Mutations in an antibody Fv against a Nocardia DUF732 domain-containing protein

The binder, an antibody Fv, covers a mostly helical surface of a DUF732 domain-containing protein from Nocardia, where hydrophobic side chains lie among polar and charged ones. All structures and binding outcomes here are predictions, with no experimental measurements behind them.

Target sequence: MVSAPSATAVTVSRFISCVTTEAPGTTAHPENSGLGPASQTTCGEFRKLDIEGEKSLMDRILAENPGSKFDGSPNVALGTAKLVCLSKSEADKPVAVAIGMVTE

Starting design: VH: EVQLVESGAEVVKPGASVKMSCKASGYTFTDYEIHWIKQTPGQGLEWIGAIDPGTGTTSYTQKFKVKATLTSDKSSSTAYMQLSSLTSEDSAVYFCARLDTYVGLVFDYWGQGTSVTVSS VL: DIVMTQSPASLTVSLGQRATISCRASKSVKVVKFNYMHWYQQRPGQPPKLLIYLASKLASGVPARFNGSGSGTDFTLNIHPVEEEDAATYYCQHSLQDPLTFGSGTKLEIK

Predicted structure:
């Protein structure tokens, strides 16, 4: 009964990745290390979430990026993410980048 | 099958309050916001506000911040709108509608409308 | 607030011809490649019904004679060929930000 994020109790930061204690698959995305932890989540990972997970993730992404063009507009951020992340070509891209919230 | 069924028509005196309901069925009530829209005879559609039944969070157009109060009851899958201090300007049909964030933030299902008549 | 300006306020079209309805948003409603603008049809005595979403995508069960186009601020609903059952009022609406505003409506009559 373990969901991927909580089962992934294998979220690693850069420091933890160097220690390599529990990260099966990649819960940290070193190539996107300029982004906060939630903002590093890719479209591929986003698509695996249920409704509650999608809302929770987007709330965290918005909190990591105050002053973005989606500030105060969580429904547009979430809806755009759901639409953009349907494309397989976006699977490896952070959701926050794919929807134009942040650059990189 | 998704349905939104609204409470029946209201005829009320100026200065009174009215509370109408919107009972949802056929989906997980807490997954979708319920929005309320006013339609005045011969006029267009005017957005009042919204409630997220999962969190209880509400938002309102400035015009309706004092006039309207949105609530919901998870156990009965019902959203409510109370209108206070009624005047003839409040005579209208009031719709509830579900906002679908999966298909582009559209109002995909609407209640049948609650008619409110404020007799002056 | 984003103002949605519809024109014309009403039009009368012969059966089988083309009806064209315009909607202009006071601010772009496009995010990435998605236009957060939708069309609704409302027949007398009924609630509005979703007709077209994201500017150009037909809602379930909507016949292909309905066509939405446009991007950013300028949008068009075309109905061709017009049929008797199309007599209704049509509304555009944006969902980009609160408040979610509607156009003033276009009443279509068939002659």
């Amino acid at each position: 009964m373990v969901s991927a994020p909580s089962a992934t109790a294998v979220t690693v930061s850069r420091f933890i990745s160097c220690v390599t204690t529990e990260a099966p698959g990649t819960t940290a995305h070193p190539e996107n290390s300029g982004l906060g932890p939630a903002s590093q989540t890719t479209c591929g990972e986003f698509r695996k979430l249920d409704i509650e997970g999608e809302k929770s993730l987007m709330d965290r992404i918005l909190a990591e990026n105050p002053g973005s063009k989606f500030d105060g507009s969580p429904n547009v951020a979430l809806g755009t993410a759901k639409l953009v992340c349907l494309s397989k070509s976006e699977a490896d891209k952070p959701v926050a980048v794919a929807i134009g919230m942040v650059t990189e | 099958e998704v349905q939104l069924v609204e409470s029946g028509a209201e005829v009320v005196k100026p200065g009174a309050s009215v509370k109408m309901s919107c009972k949802a069925s056929g989906y997980t009530f807490t997954d979708y916001e319920i929005h309320w829209i006013k339609q005045t005879p011969g006029q267009g559609l005017e957005w009042i506000g919204a409630i997220d039944p999962g969190t209880g969070t509400t938002s309102y157009t400035q015009k309706f911040k004092v006039k309207a109060t949105l609530t919901s009851d998870k156990s009965s899958s019902t959203a409510y709108m109370q209108l206070s201090s009624l005047t003839s300007e409040d005579s209208a049909v009031y719709f509830c509608a579900r906002l679908d964030t999966y298909v582009g933030l559209v109002f995909d299902y609407w209640g049948q409308g609650t008619s409110v008549t404020v007799s002056s | 607030d984003i103002v949605m300006t519809q024109s014309p306020a009403s039009l009368t079209v012969s059966l089988g011809q083309r009806a064209t309805i315009s909607c202009r948003a006071s601010k772009s409603v496009k995010v990435v490649k998605f236009n957060y603008m939708h069309w609704y049809q409302q027949r007398p005595g009924q609630p509005p019904k979703l007709l077209i979403y994201l500017a150009s995508k037909l809602a379930s069960g909507v016949p292909a004679r309905f066509n939405g186009s446009g991007s950013g601020t300028d949008f068009t609903l075309n109905i061709h060929p017009v049929e008797e059952e199309d007599a209704a009022t049509y509304y555009c609406q944006h969902s980009l930000q609160d408040p979610l505003t509607f156009g003033s409506g276009t009443k279509l009559e068939i002659k």

Binder residues are marked HC (heavy chain) or LC (light chain), and unmarked residues belong to the target. Numbering is sequential along each chain. Each mutant is made from, and compared with, the best design so far.

LC Phe34Gly removes a CDR-L1 ring that rests on target Leu83 and Val84. With this mutation in place, predicted binding falls sharply, and the complex cannot be modelled reliably. Glycine probably leaves the hydrophobic pair uncovered and may also loosen the loop.

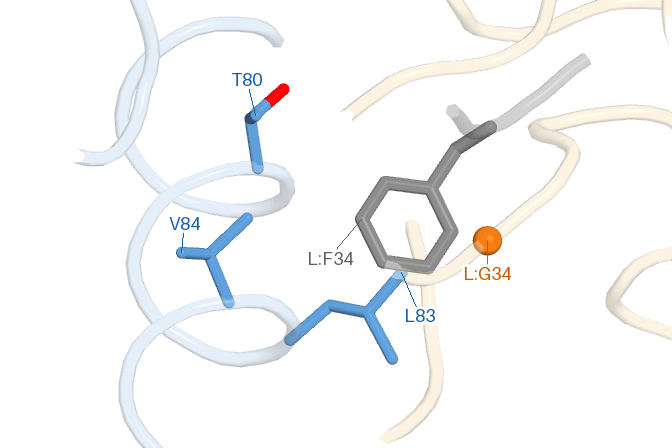
LC Phe34Gly, with the old side chain in gray, the new residue in orange and target Thr80, Leu83 and Val84 in blue. Each close-up shows one of several predicted models, with close polar atoms joined by dashes; the discussion ignores those that don't recur across predictions.

LC Val32Leu lengthens a CDR-L1 side chain lying against target Ile99. The binder is expected to bind about as tightly, so valine stays. Leucine keeps the Ile99 contact, suggesting some latitude in size, although HC Asp31 loses its backbone hydrogen bond to Lys55.

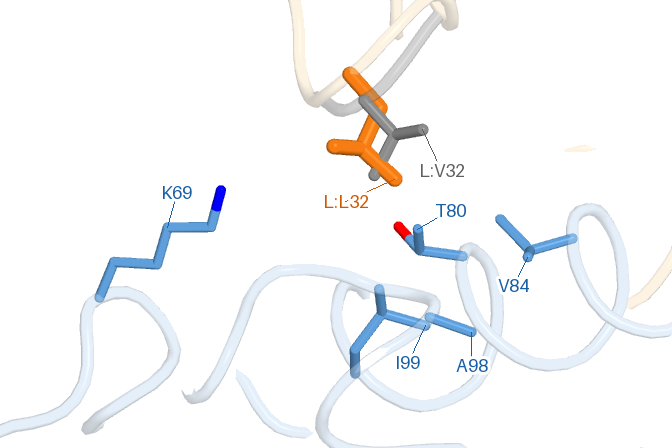
LC Val32Leu beside target Thr80, Val84 and Ile99.

LC Val31Thr replaces a methyl group with a hydroxyl where CDR-L1 meets target Phe70 and Thr80. Computed affinity turns out much lower. Threonine only grazes these residues, Lys69 and Val76. As the two side chains are similar in shape, the added polarity is the likely cause.

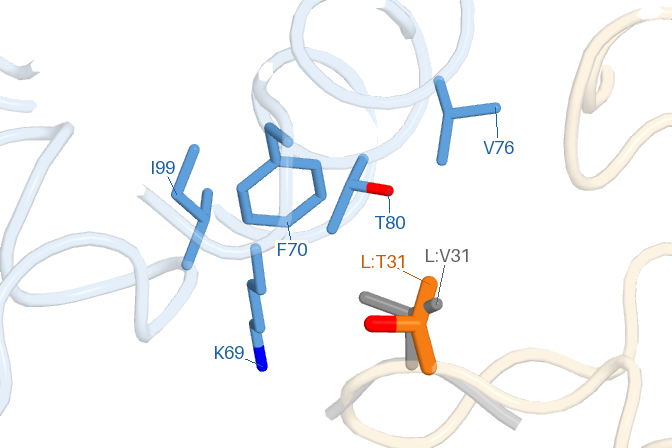
LC Val31Thr with target Lys69, Phe70, Val76 and Thr80.

HC Tyr102Val shrinks a CDR-H3 residue that contacts target Ile51 and Lys82. Affinity is predicted to decrease. Valine retains only Lys82 and the binder shifts, probably because the shorter side chain cannot span both residues.

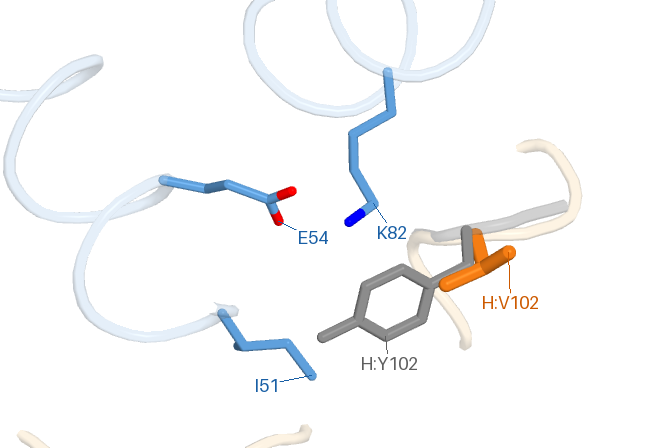
HC Tyr102Val near target Ile51, Glu54 and Lys82.

HC Leu99Pro alters a CDR-H3 residue in marginal contact with target Asn75. This mutant loses much of its predicted affinity, and no dependable binding orientation emerges. With so little direct contact at stake, proline probably acts by distorting the loop backbone.

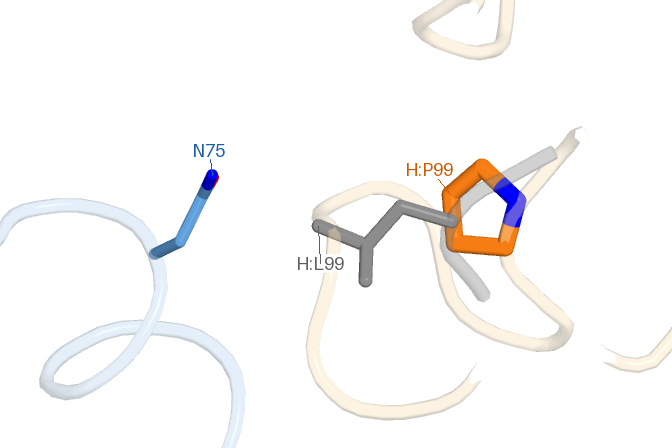
HC Leu99Pro laid onto the earlier design's pose, with target Asn75.

HC Asp31Glu/LC Leu96Tyr changes both chains. The CDR-H1 aspartate touches target Ile51 and makes a backbone hydrogen bond to Lys55, while the CDR-L3 leucine brushes Ser73 and Val76. With both mutations in place, modelled binding falls. Glutamate keeps Ile51 but loses the hydrogen bond, and tyrosine adds bulk without firmer contact. Either mutation could be responsible.

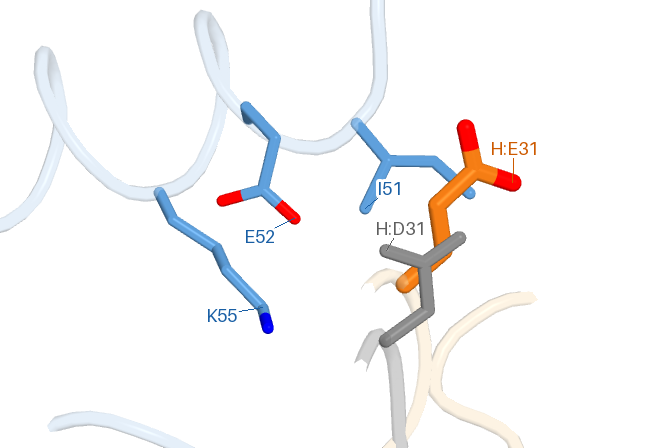
HC Asp31Glu beside target Ile51, Glu52 and Lys55.

HC Leu105Met replaces a CDR-H3 side chain seated against target Asn75 and Val76. The binder is expected to bind less tightly. Methionine reaches the same residues, but the binder moves and the HC Asp31 backbone bond to Lys55 disappears. Branched leucine may fix the position better than flexible methionine.

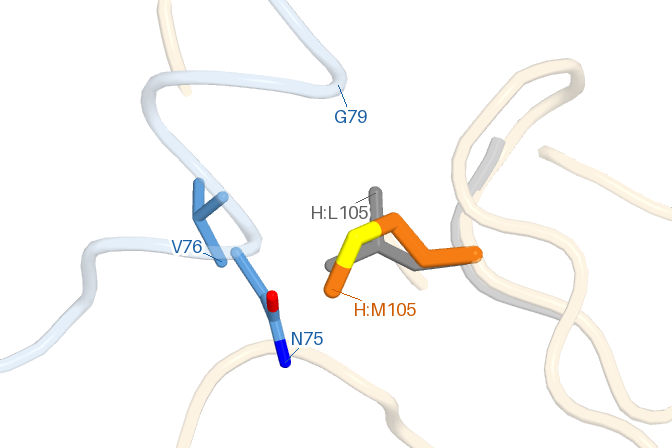
HC Leu105Met with target Asn75, Val76 and Gly79.

HC Glu33Gln removes the charge from a CDR-H1 residue that hydrogen-bonds to target Asn75. Predicted affinity turns out higher, and the mutation is carried forward. Glutamine keeps that bond, while the backbone bond to Lys55 passes from HC Asp31 to HC Thr30. A neutral amide is plausibly easier to bury beside asparagine than a carboxylate, which holds water more strongly.

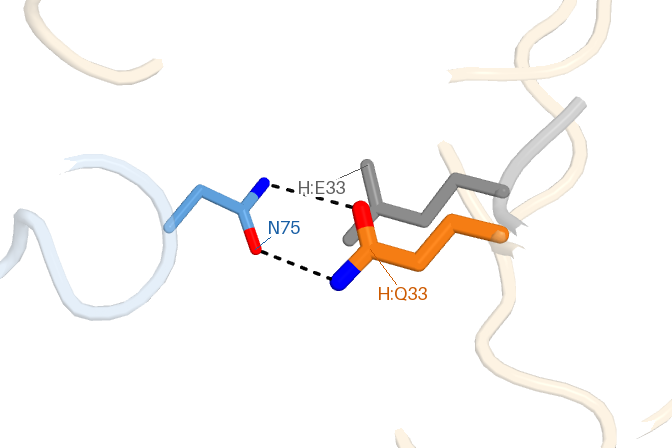
HC Glu33Gln next to target Asn75.

HC Gln33Glu/HC Thr55Asp restores the acidic partner of target Asn75 and changes a CDR-H2 threonine that has no lasting target contact. Affinity is expected to decrease. Glutamate still bonds to Asn75 and aspartate finds no steady partner, but HC Thr30 loses its bond to Lys55. Given the preceding mutant, the reversion may suffice to explain this, leaving the aspartate's effect unknown.

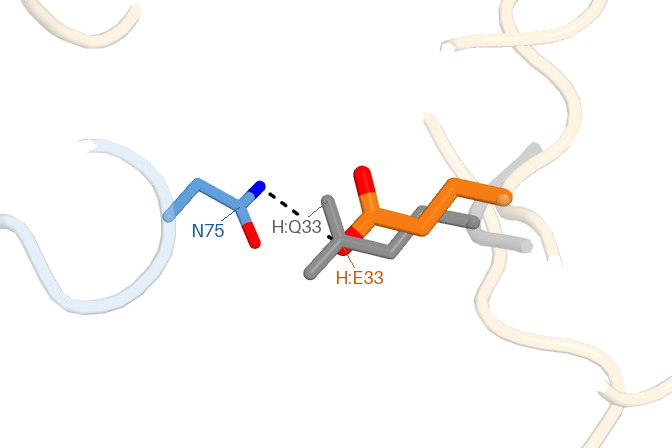
HC Gln33Glu next to target Asn75.

HC Thr101Ile changes a CDR-H3 residue that only skims target Leu78, Gly79 and Lys82. The mutant gains predicted affinity and becomes the best design so far. Isoleucine settles against Asn75 and Leu78, so its larger, nonpolar side chain probably fills space that threonine leaves open.

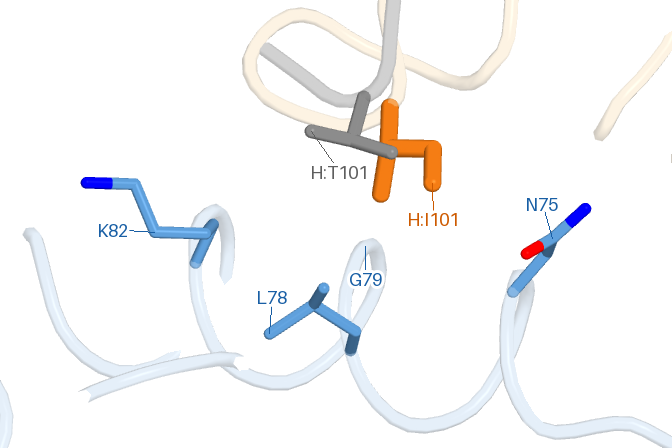
HC Thr101Ile among target Asn75, Leu78, Gly79 and Lys82.

HC Asp31Phe puts a ring in place of the aspartate lying against target Ile51. Computed binding stays roughly level, and the mutation is not kept. Phenylalanine contacts both Ile51 and Glu52, but the loss of the HC Thr30 bond to Lys55 may offset the extra packing.

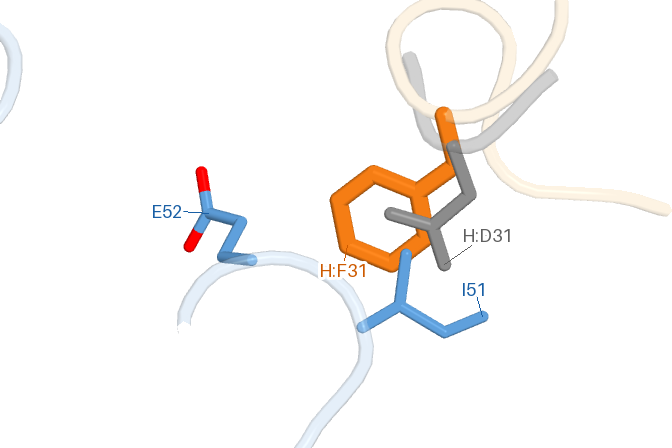
HC Asp31Phe beside target Ile51 and Glu52.

HC Ile101Gln/HC Tyr102Phe replaces the isoleucine on target Asn75 and Leu78 and the tyrosine now spanning Ile51, Leu78 and Lys82. The binder is expected to bind less tightly. Glutamine touches Leu78 and hydrogen-bonds to Asn75, HC Asp31 regains its backbone bond to Lys55, and phenylalanine keeps only Ile51 and Lys82. The new bonds apparently fail to repay the lost packing, though the two mutations cannot be judged separately.

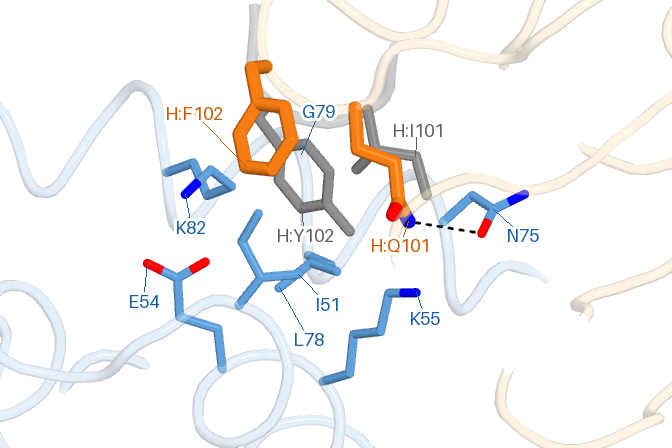
HC Ile101Gln/HC Tyr102Phe with target Ile51, Asn75, Leu78 and Lys82.

HC Asp31Pro/HC Asp52Leu replaces one aspartate touching target Ile51 and another, in CDR-H2, that forms a salt bridge with Lys55. Predicted affinity turns out far lower, with no trustworthy model of the complex. Leucine cannot pair with a charge and proline may bend CDR-H1, so either or both could be the cause.

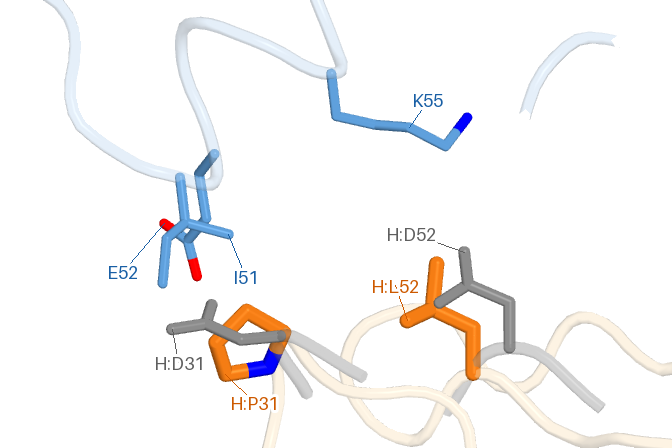
HC Asp31Pro/HC Asp52Leu near target Ile51, Glu52 and Lys55.

HC Leu99Phe/HC Val106Ile enlarges two CDR-H3 residues, the first scarcely reaching target Asn75 and the second lacking steady target contact. Affinity is predicted to increase, and both mutations are carried forward. Phenylalanine lies against Asn75, while isoleucine still has no stable target partner. LC Val31 and LC Leu96 lose packing against Val76, as does LC Val32 against Thr80. The new ring contact is a plausible source of the gain, but isoleucine could also help by supporting the loop.

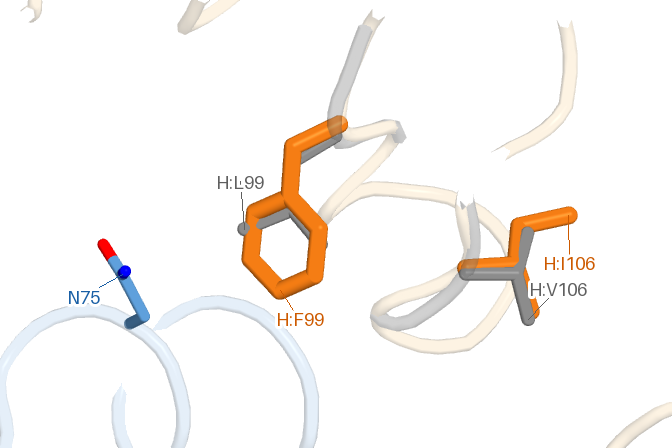
HC Leu99Phe/HC Val106Ile with target Asn75.

LC Val31Tyr/LC Tyr36Asn changes the valine on target Phe70 and Thr80, along with a CDR-L1 tyrosine that touches Leu83 and hydrogen-bonds to the side chain and backbone of Thr80. The mutant suffers a large loss of predicted affinity and cannot be placed reliably on the target. The new tyrosine may crowd its site and asparagine may be too short to replace a ring, but neither effect is isolated.

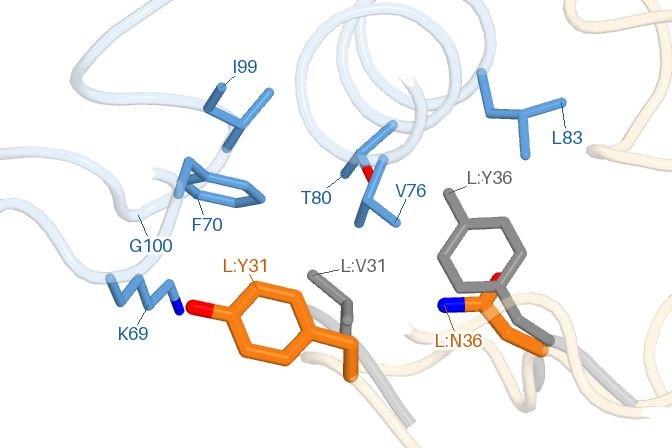
LC Val31Tyr/LC Tyr36Asn laid onto the earlier design's pose, with target Phe70, Thr80 and Leu83.

HC Tyr102His puts a smaller ring where tyrosine meets target Ile51, Leu78 and Lys82. With histidine in place, modelled binding stays about level, and tyrosine is retained. Histidine keeps Ile51 and Lys82 and adds a hydrogen bond to the lysine. That bond may balance the loss of its Leu78 contact and of the contact between LC Leu54 and Leu83.

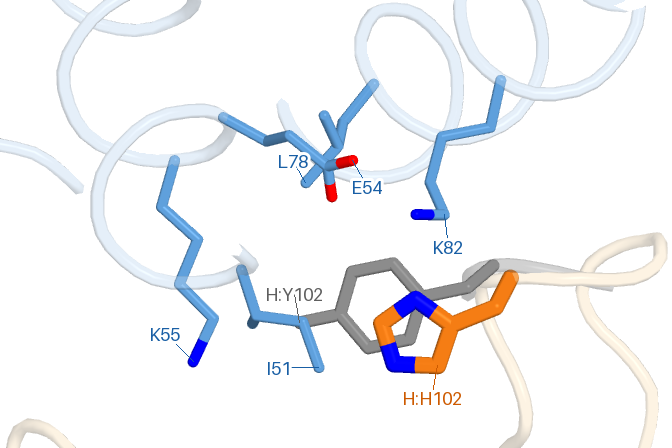
HC Tyr102His among target Ile51, Leu78 and Lys82.

LC Tyr36Phe removes the hydroxyl from the tyrosine that bonds to target Thr80 and touches Leu83. The binder is expected to bind about as tightly, and the mutation is not adopted. Phenylalanine gives up the hydrogen bonds but rests against Val76, Thr80 and Leu83, suggesting that ring packing can substitute for them.

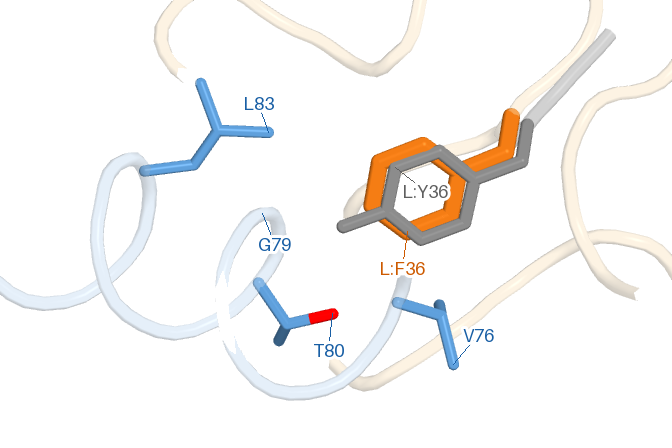
LC Tyr36Phe beside target Val76, Gly79, Thr80 and Leu83.

HC Asp100Ala trims a CDR-H3 residue with no persistent target contact. Computed affinity turns out lower. Alanine makes no steady contact either, yet LC Tyr36 and LC Leu54 both lose their packing against Leu83. Direct contacts do not explain this; the aspartate may help shape the loop beside the light chain.

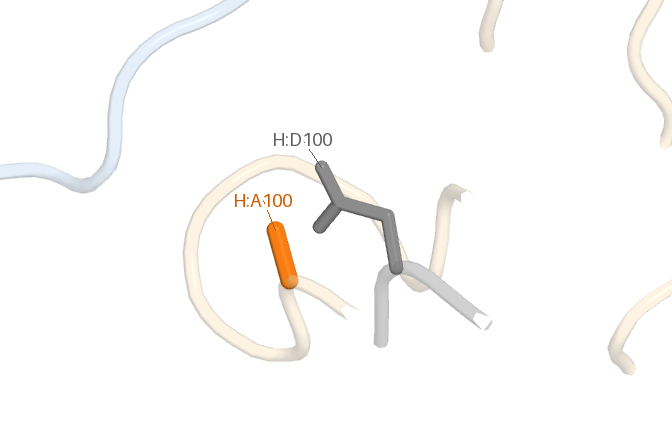
Close-up of HC Asp100Ala.

The best design overall carries HC Glu33Gln/HC Leu99Phe/HC Thr101Ile/HC Val106Ile. It is predicted to bind far better than the starting design, and its interface is modelled with confidence.

Final design: VH: EVQLVESGAEVVKPGASVKMSCKASGYTFTDYQIHWIKQTPGQGLEWIGAIDPGTGTTSYTQKFKVKATLTSDKSSSTAYMQLSSLTSEDSAVYFCARFDIYVGLIFDYWGQGTSVTVSS VL: DIVMTQSPASLTVSLGQRATISCRASKSVKVVKFNYMHWYQQRPGQPPKLLIYLASKLASGVPARFNGSGSGTDFTLNIHPVEEEDAATYYCQHSLQDPLTFGSGTKLEIK

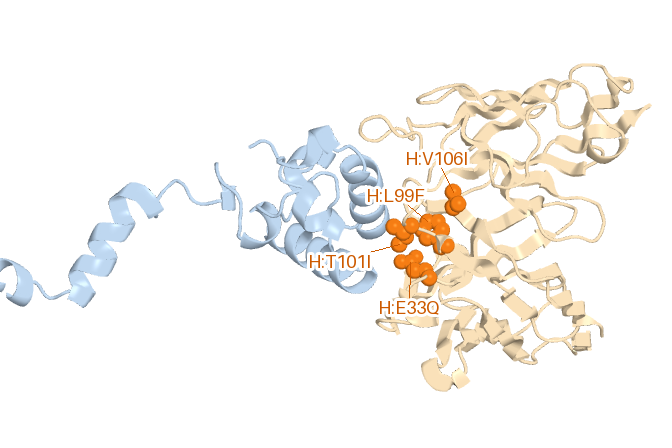
The whole final complex, with the target in pale blue, the binder in pale orange and side chains that differ from the start as orange spheres.

Around target Asn75 and Leu78, the predictions favor a neutral hydrogen-bonding partner amid close nonpolar packing: glutamine at HC 33, isoleucine at HC 101 and leucine at HC 105, plus phenylalanine at HC 99, tested only together with isoleucine at HC 106. At HC 102 they favor a ring, tyrosine or histidine, that spans Ile51 and Lys82. Target Lys55 is met by a backbone hydrogen bond from HC Thr30 and the charge of HC Asp52.

Across target Phe70, Thr80, Leu83, Val84 and Ile99, they favor a hydrophobic light-chain surface: valine at LC 31, valine or leucine at LC 32, phenylalanine at LC 34 and tyrosine or phenylalanine at LC 36, with LC Leu54 also covering Leu83. They argue against a polar side chain at LC 31, an acid at HC 33, proline at HC 99 and loss of the rings at LC 34 or HC 102. They also favor keeping HC Asp100, which appears to matter despite making no steady contact with the target.